# Nanobody substitutions against Polycomb complex protein BMI-1-A

Target, BMI-1-A: MSLLKMPLQQLNPHIMCVLCAGYLVDATTIIECLHSFCRSCIVKYLQSSHHCPVCDAEVHKTKPLLHIRPDRPLQDIVNKLVPGLVYDETQSPPGIRRKDRKRRHCSHR

Starting nanobody, numbered sequentially along its chain: QVQLVESGGGLVQAGGSLKVSCAASGRISRNNVMAWFRQAPGKEREFVSGIIGPGFTRYADSVKGRFTISRDNTKNTVSLQMDSLKPEDTAVYYCAAQRPGLPLTEDPEEYYYWGQGTQVTVSS

Backbone model:
């Protein structure tokens, strides 16, 4: 599938983390509902909730961290679509707005 | 269609407390992001606090430790408890909500649903 023919804005809901408002860093997927987040974001969220931030499905009654997994294929897609994600201090590529570039850095570290 | 209605604004002396509330009507799930922004005269609208899910919260640095956002999903209501108020907190406070699945962000341009605002005035 060629994602290069689509504007990045149409793809954003599928490659962004709702918790940090940035593109996925160390993409991590909840096994039960298949929603994905930055690893640091979902680990922090699950310390105070055992439910998915997107759909509210119960991840696990007592041990939610055992029910998330790294999602390398998704992270590879994100890295190809959004160059310079983690340490980008250059101008944004075409199709990325200035405010979108500033939000792309996951601030949870 | 979603409508947001703020309440609880008013006049309070510095050091005092005030609680503002936002009631959502229409199709807002408990997983929609909801946030508070404020706008003082002559300034741009700025992020105050936001909440997603049952209690994942974020605060602007200027209000951390003084303000507490909370959500009652059974009543579809978000509240902002404001303690240790300062004259600099004087502003119109706006409730905002995201479309489903969109992130908690500090950029007001990203929010689709807005209330009319409620005035908070902190006298010295």
């Amino acid at each position: 599938m060629s994602l290069l023919k689509m504007p990045l804005q149409q793809l954003n809901p599928h490659i962004m983390c709702v918790l940090c408002a940035g593109y996925l860093v160390d993409a991590t997927t909840i096994i039960e509902c298949l929603h994905s987040f930055c690893r640091s974001c979902i680990v922090k969220y699950l310390q105070s909730s055992h439910h998915c931030p997107v759909c509210d499905a119960e991840v696990h009654k007592t041990k939610p961290l055992l029910h998330i997994r790294p999602d390398r294929p998704l992270q590879d897609i994100v890295n190809k679509l959004v160059p310079g994600l983690v340490y980008d201090e250059t101008q944004s590529p075409p199709g990325i707005r200035r405010k979108d570039r500033k939000r792309r850095h996951c601030s949870h570290r | 269609q979603v409508q947001l209605v703020e309440s609880g604004g008013g006049l309070v002396q510095a050091g005092g407390s005030l609680k503002v509330s936002c009631a959502a009507s229409g199709r807002i799930s408990r997983n929609n992001v909801m946030a508070w922004f404020r706008q003082a005269p002559g300034k741009e609208r700025e992020f105050v606090s936001g909440i997603i899910g049952p209690g994942f919260t974020r605060y602007a640095d200027s209000v951390k430790g003084r303000f507490t956002i909370s959500r009652d999903n059974t009543k579809n209501t978000v509240s902002l408890q404001m303690d240790s108020l300062k004259p600099e907190d004087t502003a119109v406070y706006y409730c905002a909500a995201q479309r489903p699945g969109l992130p908690l962000t500090e950029d007001p341009e990203e929010y689709y649903y807005w209330g009319q605002g409620t005035q908070v005035t902190v006298s010295s």

All structures and binding effects here are computed estimates that no experiment has tested.

## Design 1: isoleucine 52 to valine

What does shortening this CDR2 side chain do?

Result: The substitution is predicted to diminish binding. Neither it nor the starting nanobody docks reliably, so contacts cannot explain the difference.

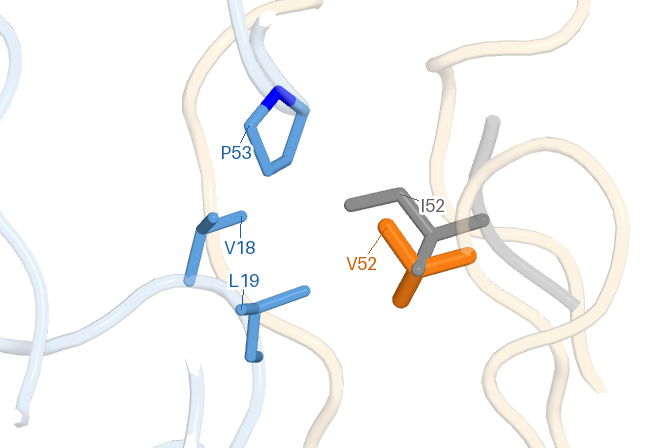
Isoleucine 52 to valine near target Val18, Leu19 and Pro53, with the old side chain gray, the new one orange and target residues blue. These views use one predicted model apiece and draw its polar contacts as dashes; the text goes by what most predictions agree on, which may be fewer bonds.

## Design 2: asparagine 31 to proline

How does proline fare in CDR1?

Result: It is computed to be unfavorable. Proline restricts the backbone and removes a polar amide, but with both placements uncertain, the cause is unknown.

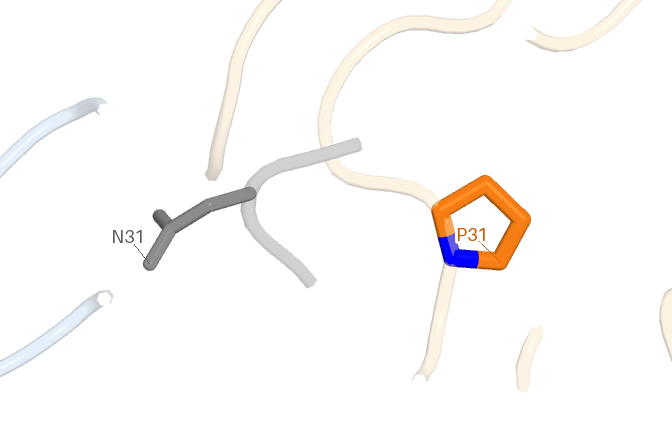
Asparagine 31 to proline, with the old binder overlaid on the new pose and no target residue close enough to draw.

## Design 3: arginine 30 to aspartate, glycine 101 to valine

What follows from reversing a CDR1 charge while adding bulk in CDR3?

Result: Together they are predicted to diminish binding. Docking stays unresolved, and the two effects cannot be separated.

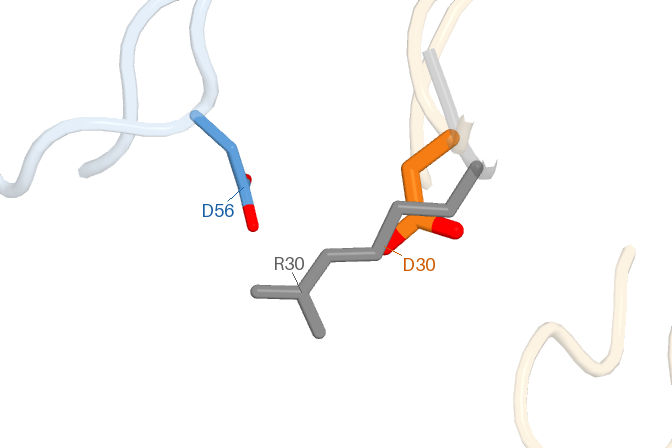
Arginine 30 to aspartate, shown with target Asp56.

## Design 4: proline 54 to glutamine, arginine 58 to phenylalanine

How does CDR2 respond to a new amide and an aromatic ring?

Result: The pair is computed to be unfavorable, again with no dependable pose to explain why. The starting nanobody remains the parent sequence, the best so far.

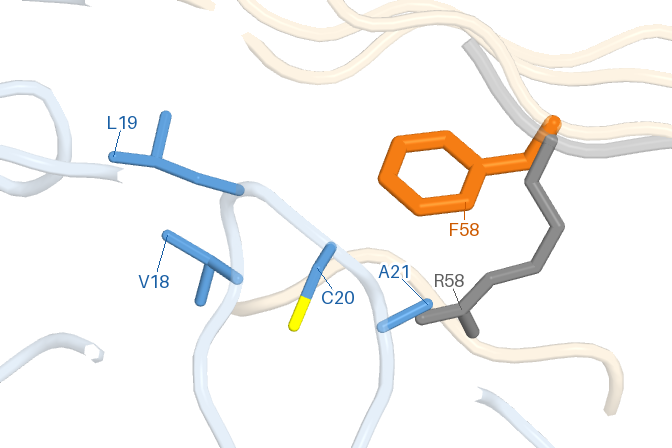
Arginine 58 to phenylalanine near target Val18 to Ala21, with the old binder overlaid on the new pose.

## Design 5: glycine 55 to serine

What does a small hydroxyl side chain do in CDR2?

Result: Serine is predicted to boost binding and is carried forward. A well-defined pose appears, with binder Ser55 hydrogen-bonding to Ser48 on a target helix. This bond, or the reduced flexibility on replacing glycine, may settle the loop.

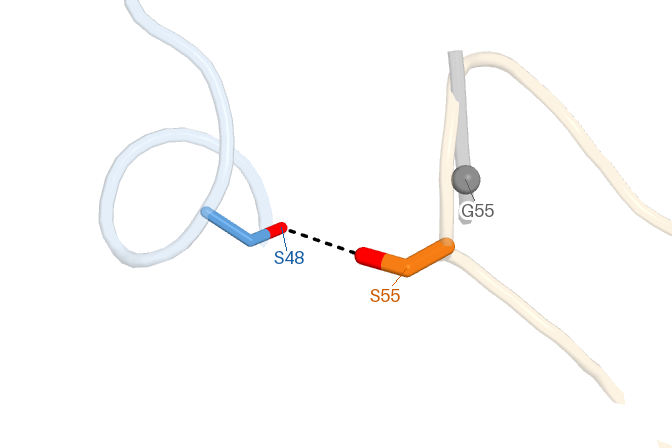
Glycine 55 to serine, shown with target Ser48.

## Design 6: arginine 30 to lysine, leucine 104 to tryptophan

What happens when CDR1 swaps one positive residue for another and CDR3 gains bulk?

Result: Predicted binding diminishes sharply, and docking becomes uncertain. In the parent sequence, binder Arg30 forms a salt bridge with target Asp56, and binder Leu104 makes a backbone-to-backbone hydrogen bond with target Val18. Tryptophan might crowd that pairing, though this design cannot isolate it.

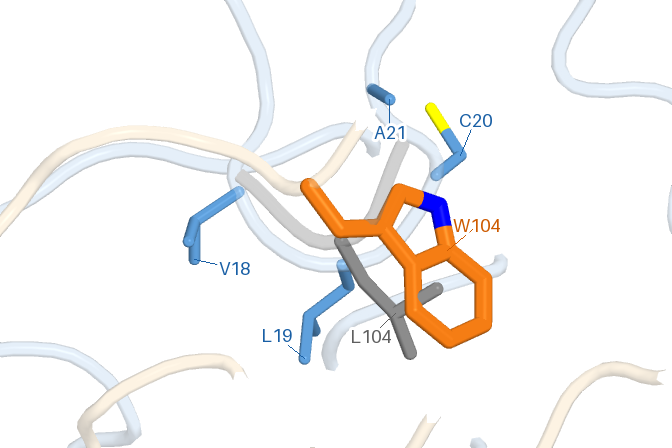
Leucine 104 to tryptophan, shown with target Val18 to Ala21.

## Design 7: proline 54 to arginine

How does a long, charged side chain fare at this CDR2 position?

Result: Arginine is computed to be unfavorable. Binder Pro54 rests against target Ser49, while the variant has no reliable placement. The compact, rigid ring may help shape the loop.

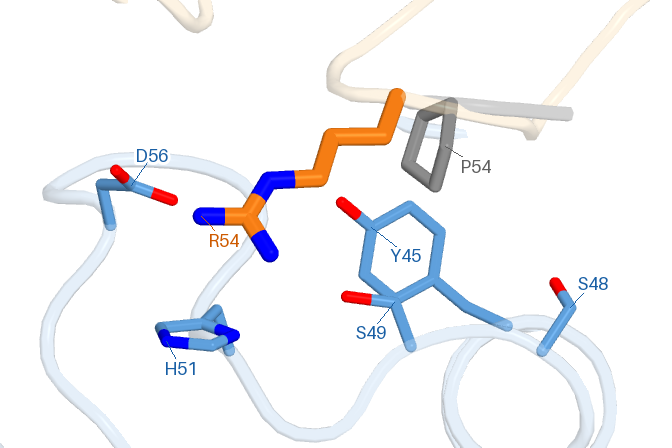
Proline 54 to arginine, with target Tyr45, Ser48, Ser49, His51 and Asp56.

## Design 8: glutamate 106 to arginine

What does reversing this CDR3 charge do?

Result: Predicted binding is essentially unchanged, so the parent sequence stays. Neither side chain touches the target consistently, which may explain the tolerance. Binder Asn31 gains packing against target Asp56, without evident benefit.

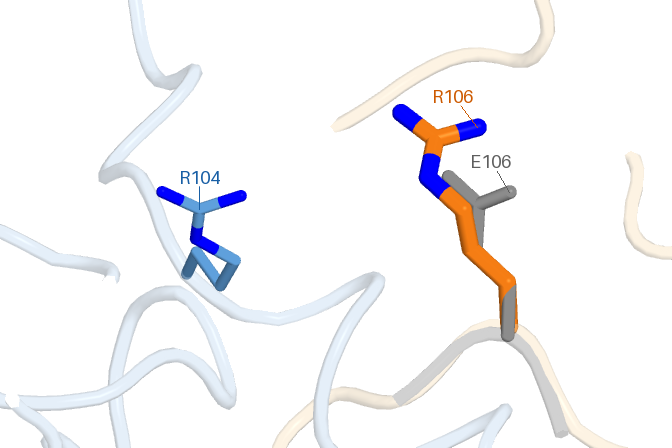
Glutamate 106 to arginine, shown with target Arg104.

## Design 9: glycine 53 to arginine, serine 55 to alanine

How does CDR2 take a larger side chain alongside the loss of a hydroxyl?

Result: The combination is computed to be strongly unfavorable, and the pose loses definition. Binder Gly53 grazes target Tyr45, where arginine may lack room, and alanine cannot make Ser55's hydrogen bond to target Ser48. Either could be responsible.

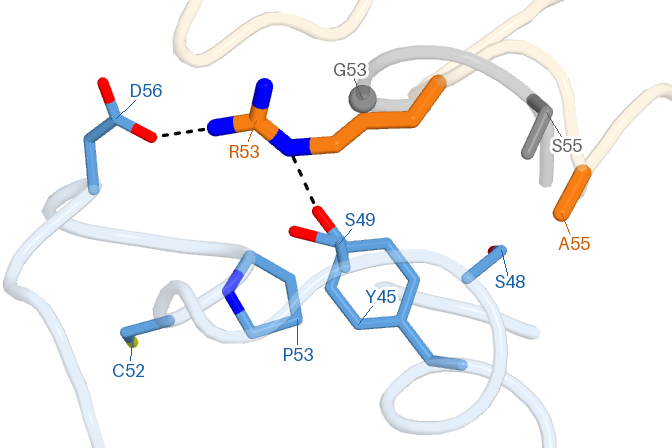
Glycine 53 to arginine and serine 55 to alanine, with target residues including Tyr45, Ser48 and Ser49.

## Design 10: leucine 102 to glycine

What does removing this CDR3 side chain do?

Result: It is predicted to boost binding greatly, and the design becomes the parent sequence. Leucine and glycine both only brush target Val18, so local contacts do not explain the gain. In CDR1, binder Asn31 exchanges a hydrogen bond to the backbone of target Val54 for one to that of Cys52, and gains packing against Asp56. A more flexible CDR3 may let the whole nanobody seat better.

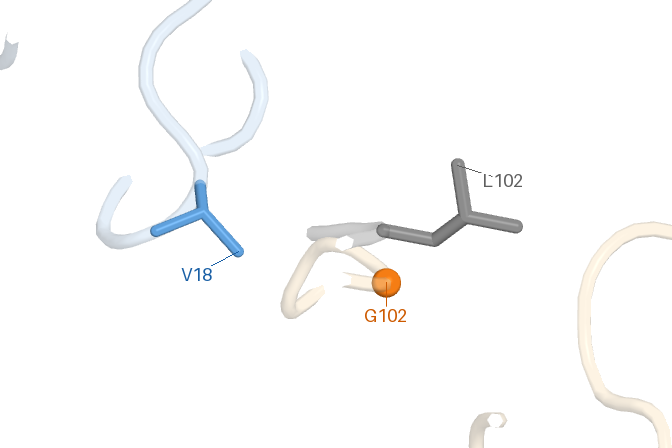
Leucine 102 to glycine, shown with target Val18.

## Design 11: arginine 30 to lysine, asparagine 31 to leucine

What if CDR1 keeps its charge but trades an amide for a hydrocarbon?

Result: These substitutions are predicted to diminish binding. Binder Lys30 preserves the salt bridge to target Asp56. Binder Asn31 hydrogen-bonds to the backbone of target Cys52 and Pro53 and lies against Pro53 and Asp56, whereas leucine only packs against Cys55 and Asp56. A nonpolar group may suit this exposed backbone poorly.

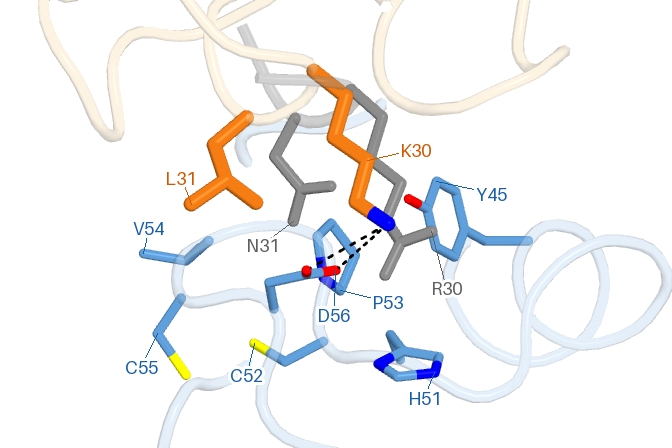
Asparagine 31 to leucine and arginine 30 to lysine, with target residues including Cys52, Pro53, Cys55 and Asp56.

## Design 12: glutamate 106 to glutamine

Does neutralizing this CDR3 charge matter?

Result: The substitution is computed to be about neutral and is not kept. Binder Glu106 now lies against target Arg103, while glutamine finds no lasting partner. Binder Asn31 also loses its bonds to the backbone of target Cys52 and Pro53, so those particular bonds appear dispensable.

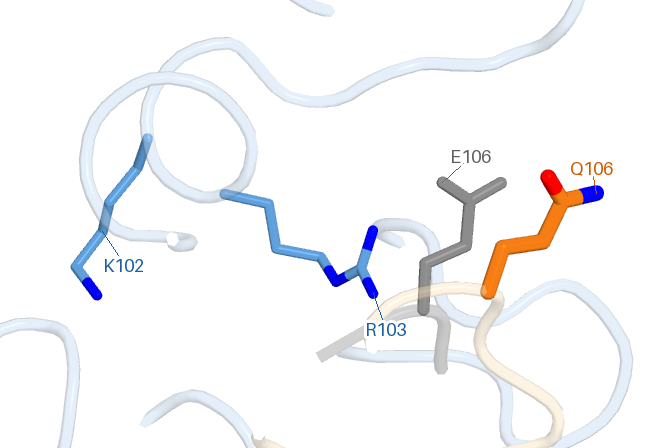
Glutamate 106 to glutamine, with target Lys102 and Arg103.

## Design 13: asparagine 31 to aspartate, phenylalanine 56 to leucine

What comes of making CDR1 more acidic and removing a CDR2 ring?

Result: Together they are computed to be highly unfavorable, leaving no trustworthy pose. Binder Asp31 lacks asparagine's hydrogen-bond donor and could repel target Asp56. Binder Phe56 packs against target Leu19, Lys44 and Tyr45, a surface leucine may cover less well. Their individual shares are unknown.

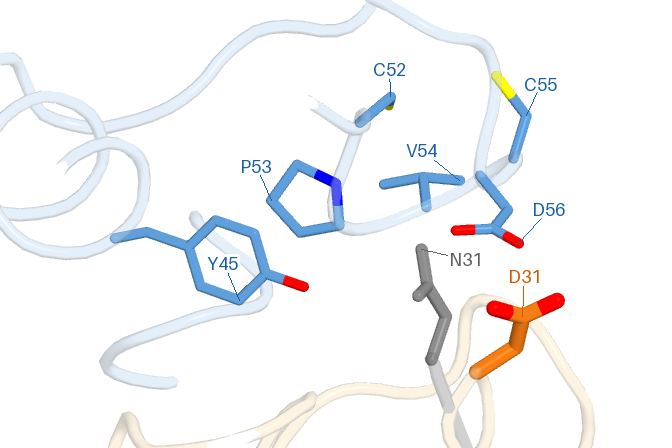
Asparagine 31 to aspartate, with the variant overlaid on the earlier pose near target Cys52, Pro53 and Asp56.

## Design 14: glycine 53 to glutamine, glycine 101 to leucine

What does adding side chains in both CDR2 and CDR3 do?

Result: It is predicted to diminish binding severely, and docking turns unreliable. Binder Gly53 skims target Tyr45, and binder Gly101 skims target Val18 and Val54. Every design that enlarges either glycine has fared worse, suggesting tight spaces or backbone shapes that favor glycine, though neither is changed alone.

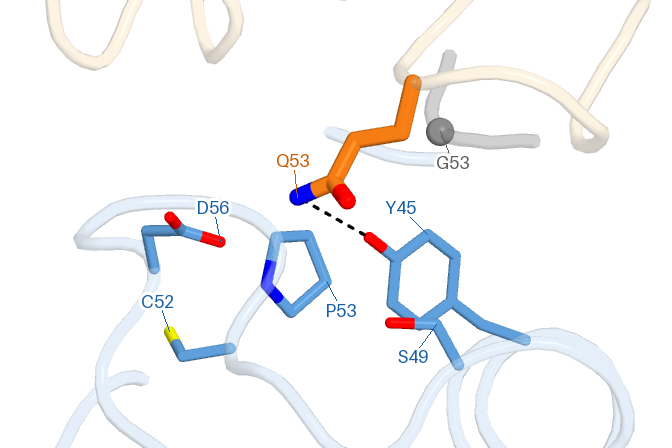
Glycine 53 to glutamine, with target Tyr45, Ser49, Cys52, Pro53 and Asp56.

## Design 15: arginine 30 to lysine

How does this CDR1 substitution fare by itself?

Result: Predicted binding holds about level, and arginine is retained. Lysine keeps the salt bridge to target Asp56, although binder Asn31 loses its bond to the Cys52 backbone. This points to Leu31 as the liability in design 11 and, less directly, to Trp104 in design 6.

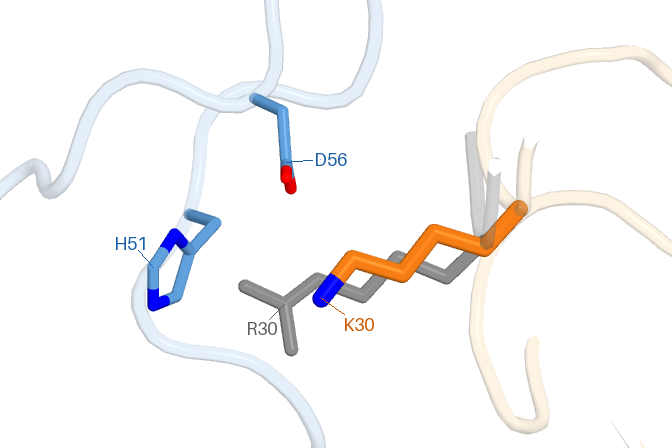
Arginine 30 to lysine, with target His51 and Asp56.

## Design 16: threonine 105 to serine, glutamate 106 to proline

What happens when CDR3 loses a methyl group and gains a proline?

Result: The pair is computed to be favorable, and both substitutions enter the parent sequence. Binder Thr105's hydrogen bond and Glu106's packing, both with target Arg103, disappear. Ser105 just reaches target Ala21, and Pro106 has no persistent contact. The contacts do not account for the gain; a better loop shape is one possibility.

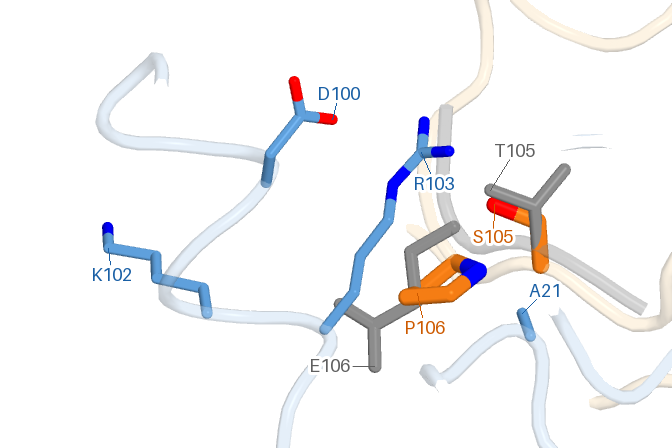
Threonine 105 to serine and glutamate 106 to proline, with target Ala21, Asp100, Lys102 and Arg103.

## Design 17: serine 55 to aspartate, aspartate 107 to tryptophan

What follows from adding an acid to CDR2 and replacing one in CDR3 with an aromatic residue?

Result: The combination is predicted to boost binding and is carried forward. Binder Asp55 keeps the hydrogen bond to target Ser48. Binder Trp107 lightly touches target Lys102 and Arg104, where aspartate had no stable partner. Binder Arg30 and Pro54 gain packing against target Asp56 and Ser48, respectively. The fit may be snugger, but neither substitution can be credited alone.

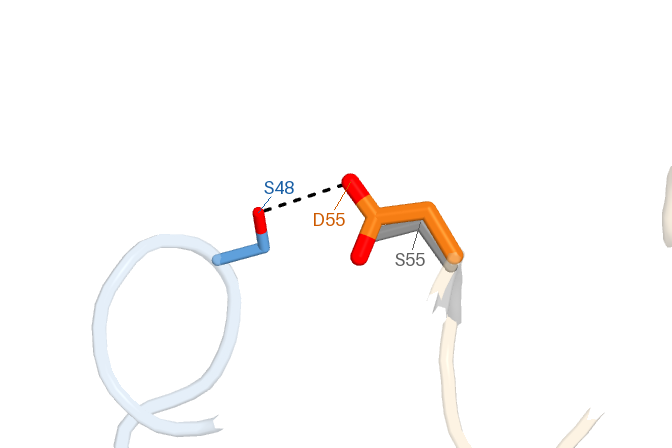
Serine 55 to aspartate, shown with target Ser48.

## Design 18: phenylalanine 56 to serine

How does a small polar residue fare in place of this CDR2 ring?

Result: Serine is computed to be unfavorable. Binder Phe56 packs against target Leu19, Cys41, Lys44, Tyr45 and His108, while serine only grazes Leu19 and Tyr45. Binder Ile52 shifts from target Leu19 to Pro53, Pro54 loses target Ser49, and Asp55 meets target Lys44. These rearrangements apparently cannot replace the ring's broad contact.

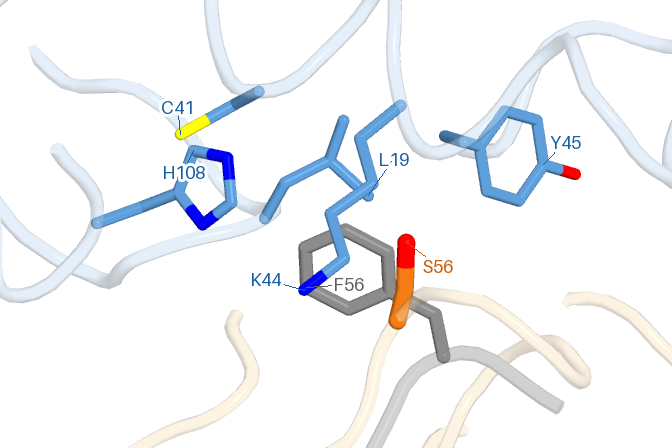
Phenylalanine 56 to serine, with target Leu19, Cys41, Lys44, Tyr45 and His108.

## The final nanobody

Design 17 is the best overall, with a confidently modeled interface and far better predicted binding than the start. It carries Asp55, Gly102, Ser105, Pro106 and Trp107.

Final sequence: QVQLVESGGGLVQAGGSLKVSCAASGRISRNNVMAWFRQAPGKEREFVSGIIGPDFTRYADSVKGRFTISRDNTKNTVSLQMDSLKPEDTAVYYCAAQRPGGPLSPWPEEYYYWGQGTQVTVSS

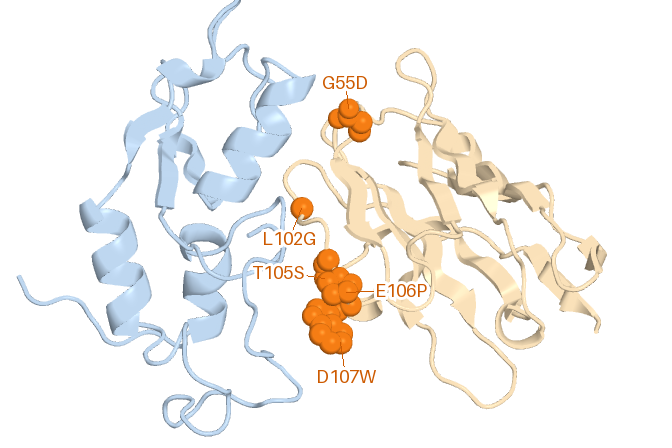
The final complex, with the target pale blue, the binder pale orange and side chains that differ from the start as orange spheres.

## What this target wants

In CDR2, the predictions favor a large hydrophobic ring at binder position 56, between target Leu19 and the helical residues Cys41, Lys44 and Tyr45. Position 55 suits a short hydrogen-bonding side chain facing target Ser48, with compact Pro54 beside it. Binder Ile52 packs against target Leu19, and Arg58 hydrogen-bonds to the target's Cys20 backbone.

In CDR1, they favor arginine or lysine at position 30, opposite target Asp56, and asparagine at 31, which bonds to the target's Val54 backbone in the final model.

In CDR3, they favor glycine at 102. Binder Pro103 lies against target Val18 and Ala21, Leu104 pairs its backbone with Val18, and Glu110 forms a salt bridge with target Arg104. Charge at binder position 106 matters little.

The predictions argue against shrinking binder Phe56 or replacing Pro54 with arginine. More tentatively, since the evidence comes from paired substitutions, they disfavor bulk at binder positions 53, 101 and 104 and a hydrophobic or acidic residue at 31.